# Substitutions in a nanobody designed against an IS200/IS605 family transposase

The target is the IS200/IS605 family transposase of *Bradymonas sediminis*.

Target sequence: MSFTRLRYHIVFATKYRARWISPAVEEVLYPVLGKVINDIGGQSIRINGVEDHVHLVCALPPSLCIDDSIRAMKSQSTCAIRRHFEHLSFFKWQRGFGCFTLNPVDMRGILAYVENQKQHHRRRDELQAMWERVEAR

Starting nanobody, numbered sequentially rather than by an antibody scheme: QVQLVESGGGLVQAGGSLRLSCAASGSISDFGQAGWYRQAPGKQRELVAAIIPNGVTLYADSVKGRFTLSRDNAKNTVYLQMNSLKPEDTAVYYCNVHSEESYWGQGTQVTVSS

Folding the sequences together gives this model.
Amino acid sequence: MSFTRLRYHIVFATKYRARWISPAVEEVLYPVLGKVINDIGGQSIRINGVEDHVHLVCALPPSLCIDDSIRAMKSQSTCAIRRHFEHLSFFKWQRGFGCFTLNPVDMRGILAYVENQKQHHRRRDELQAMWERVEAR
Amino acid sequence: QVQLVESGGGLVQAGGSLRLSCAASGSISDFGQAGWYRQAPGKQRELVAAIIPNGVTLYADSVKGRFTLSRDNAKNTVYLQMNSLKPEDTAVYYCNVHSEESYWGQGTQVTVSS
Repeated sequence: MSFTRLRYHIVFATKYRARWISPAVEEVLYPVLGKVINDIGGQSIRINGVEDHVHLVCALPPSLCIDDSIRAMKSQSTCAIRRHFEHLSFFKWQRGFGCFTLNPVDMRGILAYVENQKQHHRRRDELQAMWERVEAR
Repeated sequence: QVQLVESGGGLVQAGGSLRLSCAASGSISDFGQAGWYRQAPGKQRELVAAIIPNGVTLYADSVKGRFTLSRDNAKNTVYLQMNSLKPEDTAVYYCNVHSEESYWGQGTQVTVSS
């Protein structure tokens, strides 16, 4: 019997960094992402984002491959967006993602950061540099 | 409320050219996504070309190099220049503009005969 507390901050962006994620798209996208995380046996803790990327805070069981988990998140959310928004029938995510383990003592800080993403976008230099390295791979 | 009026469709021989125009009425100054889709009988509507919100222009693989999408913001008009037309391009062409909501034209028929 194992005890695990595996929490992650996950970031991924739209293809072309297209500003497709309007408030209307968020209303479909965020619940779908939460449901996917829960359905694969994880726990969705917080989801937020801006027009061209999302931030997820979640717990995942040790039996899940990170790649497979994020692929499910991307695949199912792509399907939902394309189905609900005909003008986004070609919607897709950029290949790649950021995924960072979270120290339990930092949870309050990271949740506040994710909660304020629409304000924090003006200070995107730290995440943009990391994201550009992910996209180059 | 935005209303779109397409024009420029018609009958043309293979190898010919057509220019589609989509004039928007109302307020679309938010400059969302704009483009053209097409639907052939018995098929689903498919993307032809779009200018997406970050300014990139996307083309379906089947039209790359032959079609050119452009936009005149002063006239609220989107153009699709179609060169080297093939019978496979025969379809109803629909203009789409998206800002807060998605607006669609009624469609204009393009028929390419051999």

All structures and outcomes below are computed predictions, untested by experiment.

## 1. G32W and V56I

In the starting nanobody, the first parent, neither G32 (CDR1) nor V56 (CDR2) contacts the target consistently. The mutant is predicted to bind about as well as the parent, which is kept. W32 lies against target R19, S22 and E51, and I56 reaches target Y16, but binder I52 loses target W20 and F90. These gains and losses may cancel.

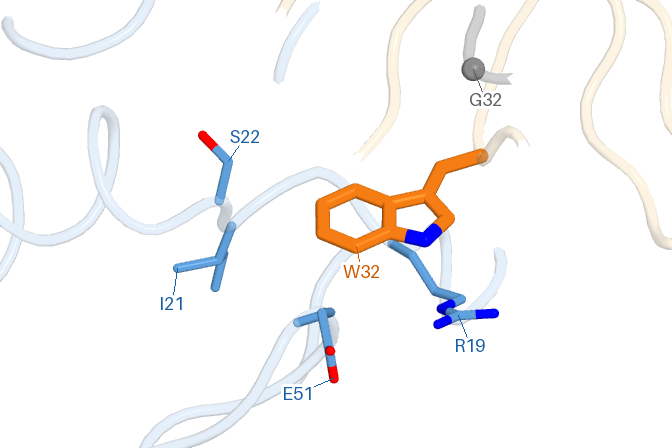
G32W, with the old side chain gray, the new one orange, and target R19, I21, S22 and E51 blue. In every panel, a dashed line is a polar contact in that particular model; only those that persist from model to model count as bonds in the text.

## 2. Q33S, L58R and H98N

Binder Q33 (CDR1) hydrogen-bonds to target W20 and the H87 backbone, and touches F90. Binder L58 (CDR2) rests on target Y16 and F90, while H98 (CDR3) hydrogen-bonds to target H87. Predicted binding is sharply reduced, and the parent stays. No reliable bound structure emerges. The shorter serine and asparagine may fall short of their partners, although R58 could also be responsible.

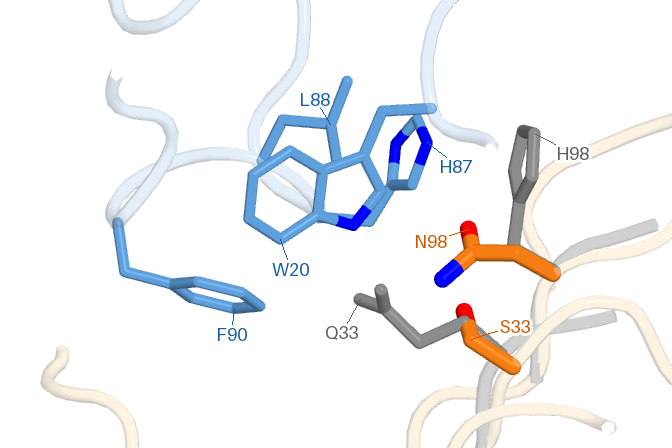
Q33S and H98N overlaid on the parent's pose, with target W20, H87, L88 and F90.

## 3. I52V and L58F

In CDR2, I52 contacts target Y16, W20 and F90, sharing Y16 and F90 with binder L58. The pair seems to hurt modelled binding badly and is dropped. The mutant cannot be placed with confidence. A rigid ring at position 58 may fit poorly between the target's aromatic side chains, but neither substitution is tested alone.

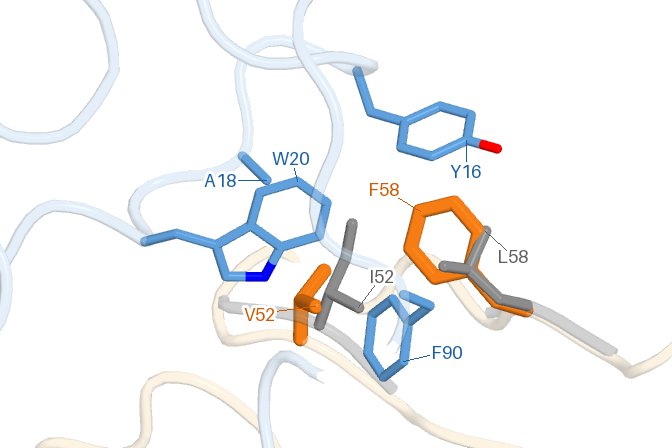
I52V and L58F overlaid on the parent's pose, with target Y16, A18, W20 and F90.

## 4. Q33A and A50G

Binder Q33 bridges target W20 and H87, while A50 (CDR2) grazes target F90. Should the binder carry both substitutions, its affinity is expected to fall steeply, so the parent is retained. The binding mode is unresolved. Alanine cannot make glutamine's side-chain hydrogen bonds, and glycine may loosen the base of CDR2.

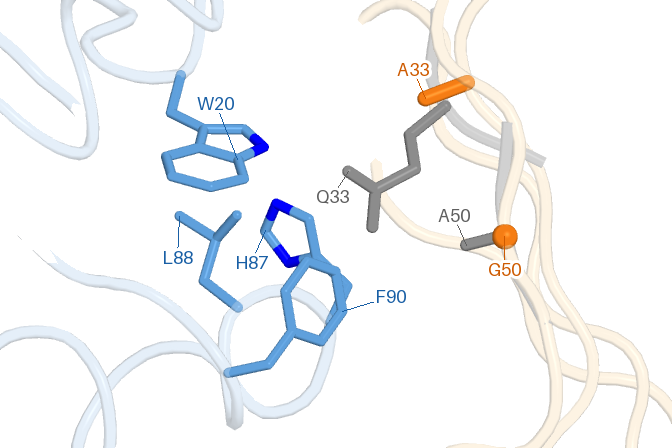
Q33A and A50G overlaid on the parent's pose, with target W20, H87, L88 and F90.

## 5. P53V and N54F

In CDR2, P53 brushes target R19 and W20, and N54 hydrogen-bonds to the backbone of target Y16. The mutant's computed affinity trails far behind the parent's, and it is discarded. No dependable complex is obtained. Phenylalanine's inability to replace the asparagine hydrogen bond is one plausible cause.

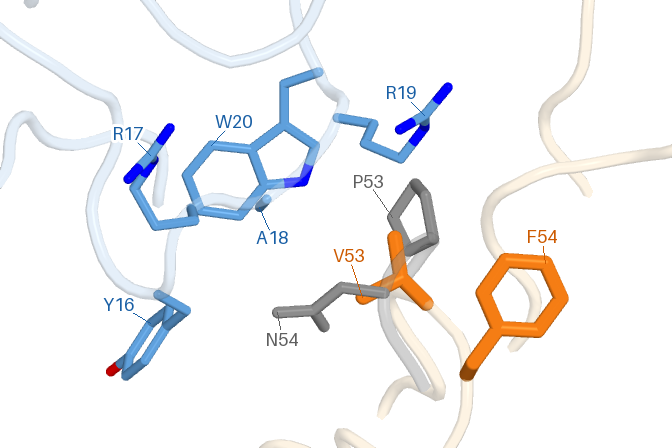
P53V and N54F overlaid on the parent's pose, with target Y16 through W20.

## 6. Q33F and H98T

Binder Q33 and H98 both hydrogen-bond to target H87. This mutant is predicted to be much less able to bind and is not kept. Its position on the target is uncertain. Phenylalanine removes a polar group and threonine shortens the reach, which may together release target H87.

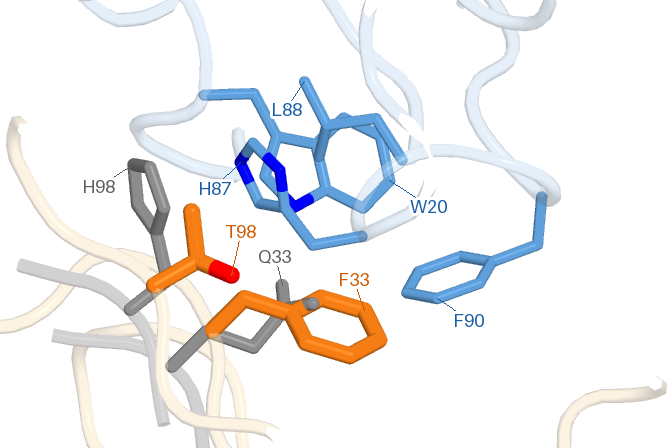
Q33F and H98T overlaid on the parent's pose, with target W20, H87, L88 and F90.

## 7. I52H and N96L

Binder I52 sits among target Y16, W20 and F90, while N96 (CDR3) only skims target H87. The mutant is modelled as a far poorer binder than the parent, which remains. It adopts no clear orientation. A polar imidazole may be a poor replacement for an aliphatic side chain in this aromatic patch.

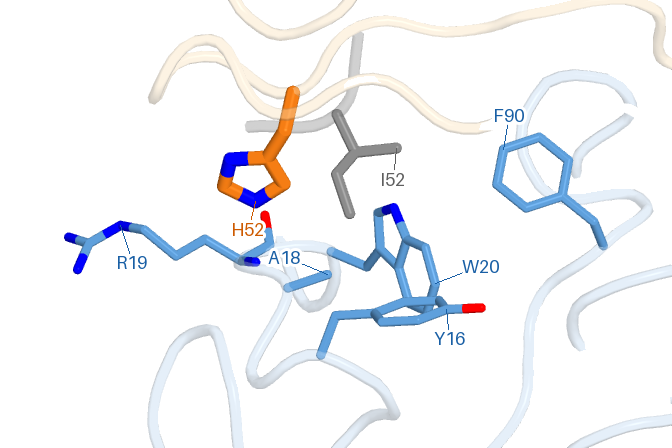
I52H overlaid on the parent's pose, with target Y16, A18, R19, W20 and F90.

## 8. I52L, P53V and N96K

Binder I52 lies against the target's aromatic patch, whereas P53 and N96 make marginal contacts. Computed binding is greatly reduced, and nothing is carried forward. With no trustworthy structure, contacts cannot explain the loss. Altered branching at 52, a changed loop shape and the added charge are all candidates.

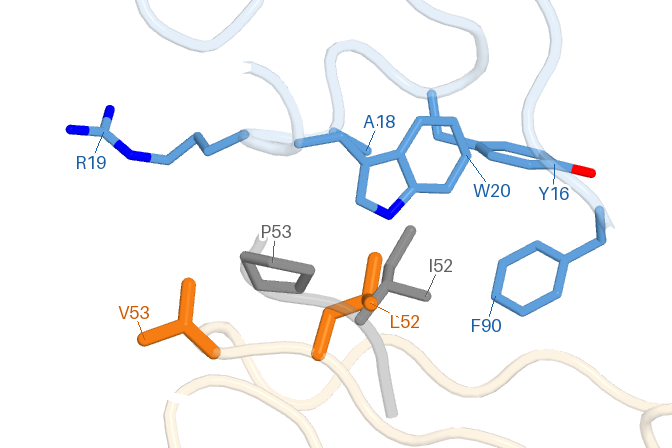
I52L and P53V overlaid on the parent's pose, with target Y16, A18, R19, W20 and F90.

## 9. A50G and I52N

Binder A50 lightly touches target F90, and I52 meets target Y16, W20 and F90. These substitutions appear to damage predicted binding severely, leaving the parent in place. The complex is poorly defined. Both remove nonpolar surface, which probably matters opposite the target's rings.

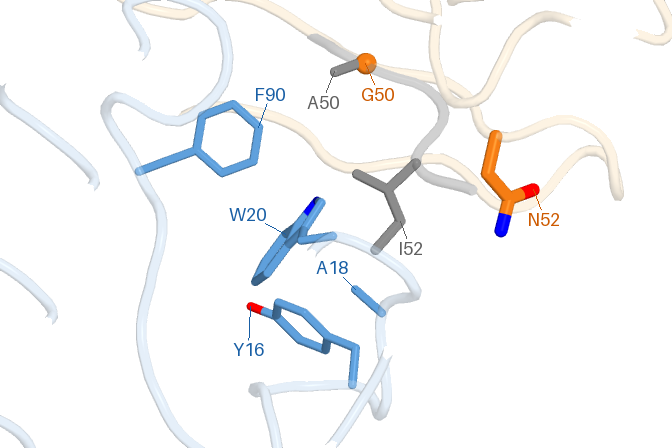
A50G and I52N overlaid on the parent's pose, with target Y16, A18, W20 and F90.

## 10. I52F, N54E and S102K

Binder I52 and N54 both engage target Y16, and S102 (CDR3) just reaches target H87. If the binder carries all three substitutions, its affinity is expected to drop markedly, so they are set aside. No convincing arrangement is found. Phenylalanine may crowd the patch, and glutamate, unlike asparagine, offers the target backbone no side-chain hydrogen-bond donor.

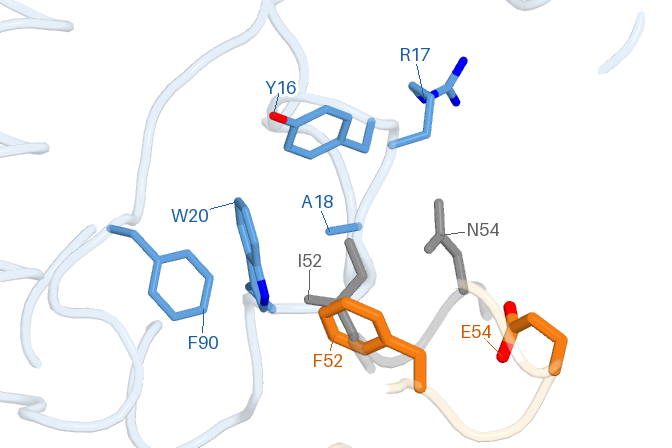
I52F and N54E overlaid on the parent's pose, with target Y16, R17, A18, W20 and F90.

## 11. A50Y and N54V

Binder A50 borders target F90, and N54 holds the backbone of target Y16. The predicted affinity falls far short of that of the parent, which is kept. New contacts cannot be assigned reliably. Tyrosine may be too large for the space beside target F90, and valine forfeits the hydrogen bond.

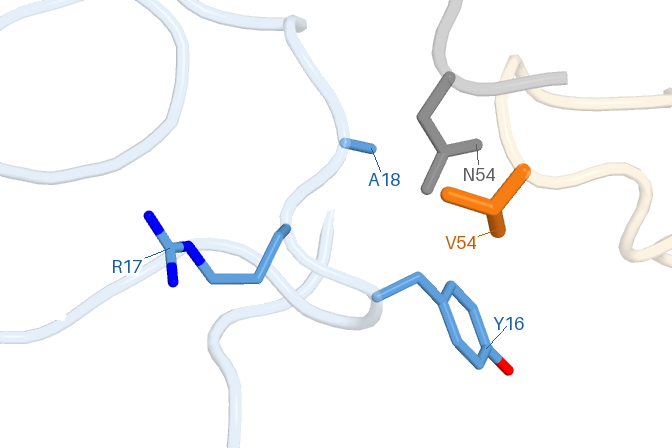
N54V with target Y16, R17 and A18.

## 12. Q33R, N54G and L58Y

Binder Q33 hydrogen-bonds to target W20 and H87, N54 does so to target Y16, and L58 covers target Y16 and F90. The substitutions are expected to leave the nanobody far less able to bind and are not adopted. Its placement is again uncertain. Added bulk at 33 and 58 and the missing amide at 54 could each contribute.

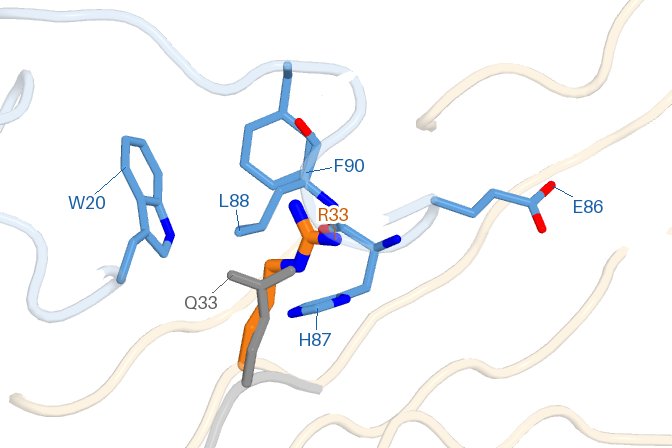
Q33R overlaid on the parent's pose, with target W20, E86, H87, L88 and F90.

## 13. G32W and E100R

Neither G32 nor E100 (CDR3) of the binder has a persistent target contact. The mutant is predicted to be a better binder and becomes the parent.

W32 again covers target R19, S22 and E51, while R100 rests on target P23 and forms a salt bridge with E51. Binder H98 gains a hydrogen bond to the backbone of target W20, and I52 trades target F90 for A18. Because G32W brings no net gain in mutant 1, the charge reversal near acidic E51 is a plausible explanation, although it may depend on the tryptophan.

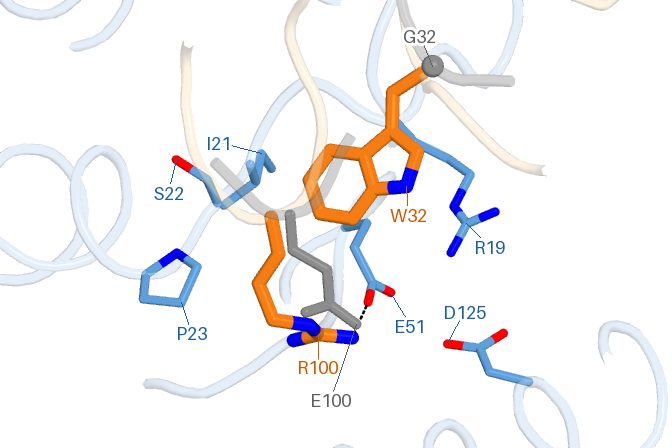
G32W and E100R, with the earlier binder overlaid on the mutant's pose, beside target R19, I21, S22, P23, E51 and D125.

## 14. I52V, P53Q and V56I

In the current parent, I52 touches target Y16 and A18, V56 touches target Y16, and P53 has no stable partner. Predicted binding is greatly improved, and all three substitutions pass into the next parent.

V52 settles against target A18 and W20, and I56 keeps the contact with target Y16. Q53 hydrogen-bonds to the backbone of target R17 and R19, which proline's side chain cannot do. This may drive the gain, though no mutant isolates it. I52V also occurs in mutant 3, so the loss there probably reflects L58F or the different background.

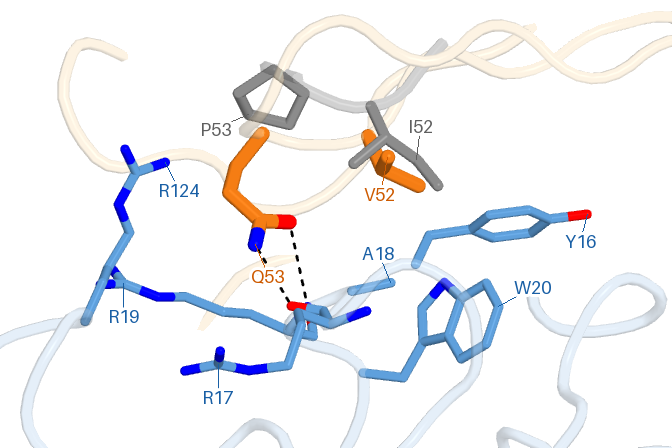
I52V and P53Q with target Y16 through W20 and R124.

## 15. L58E and H98Y

Binder L58 lies on target Y16 and F90. Binder H98 contacts target W20, H87 and L88, hydrogen-bonding to H87 and the W20 backbone. The pair seems to help modelled binding, and both are kept.

E58 hydrogen-bonds to target Y16 while still touching F90. Y98 preserves histidine's packing and its bond to the target backbone, but hydrogen-bonds to target S22 instead of H87. Binder S102 also loses a hydrogen bond to target H87. Both new side chains reach a new polar partner while retaining aromatic neighbours, so either could account for the gain.

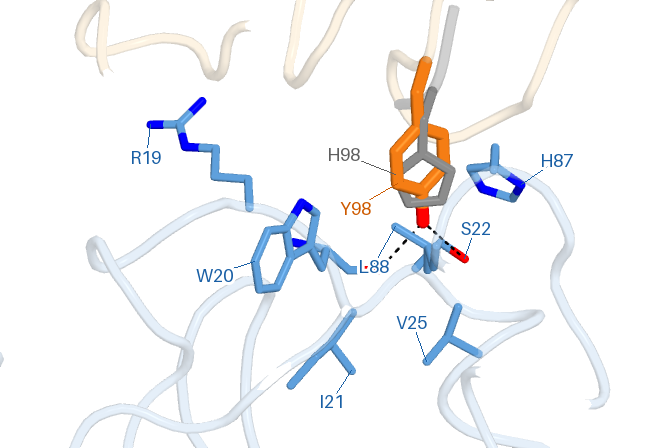
H98Y with target R19, W20, I21, S22, V25, H87 and L88.

## Resulting design and target preferences

Mutant 15 is the best design overall and is predicted to bind far better than the starting nanobody. It carries G32W, I52V, P53Q, V56I, L58E, H98Y and E100R.

Final sequence: QVQLVESGGGLVQAGGSLRLSCAASGSISDFWQAGWYRQAPGKQRELVAAIVQNGITEYADSVKGRFTLSRDNAKNTVYLQMNSLKPEDTAVYYCNVYSRESYWGQGTQVTVSS

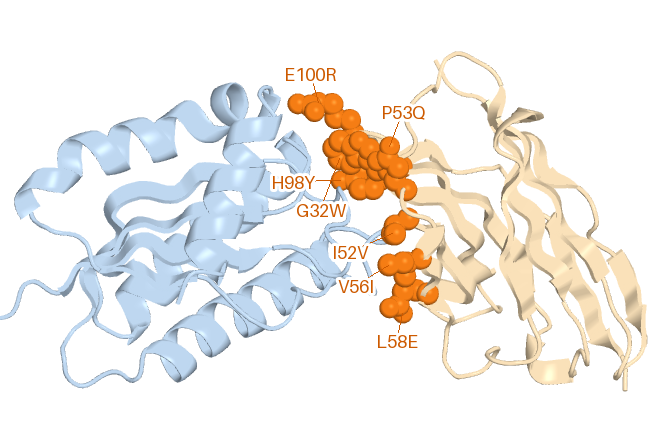
The final complex, with the target pale blue, the binder pale orange, and side chains that differ from the start as orange spheres.

The predictions favor a binder that grips two target loops, Y16–S22 and E86–F90, combining aromatic packing with hydrogen bonds to exposed backbone. Centrally, they favor glutamine at binder position 33, asparagine at 54 and a hydrogen-bonding ring such as tyrosine at 98. Framework residues Y37, R45, L47 and W104, never varied here, hold target E86, H87 and F90.

In CDR2, the preferred combination is alanine at 50, β-branched aliphatic residues at 52 and 56, glutamine at 53, and glutamate or leucine at 58. The Q53 hydrogen bonds are not evident in the final complex, so their role is uncertain. At the edge, binder W32 and a positive R100 together suit the surface around target E51.

The predictions disfavor mutants that replace binder Q33, A50 or N54, shorten residue 98, put leucine, polar or aromatic residues at 52, or put arginine or a ring at 58. Each of these occurs only alongside other substitutions, so they are risks to avoid rather than isolated causes.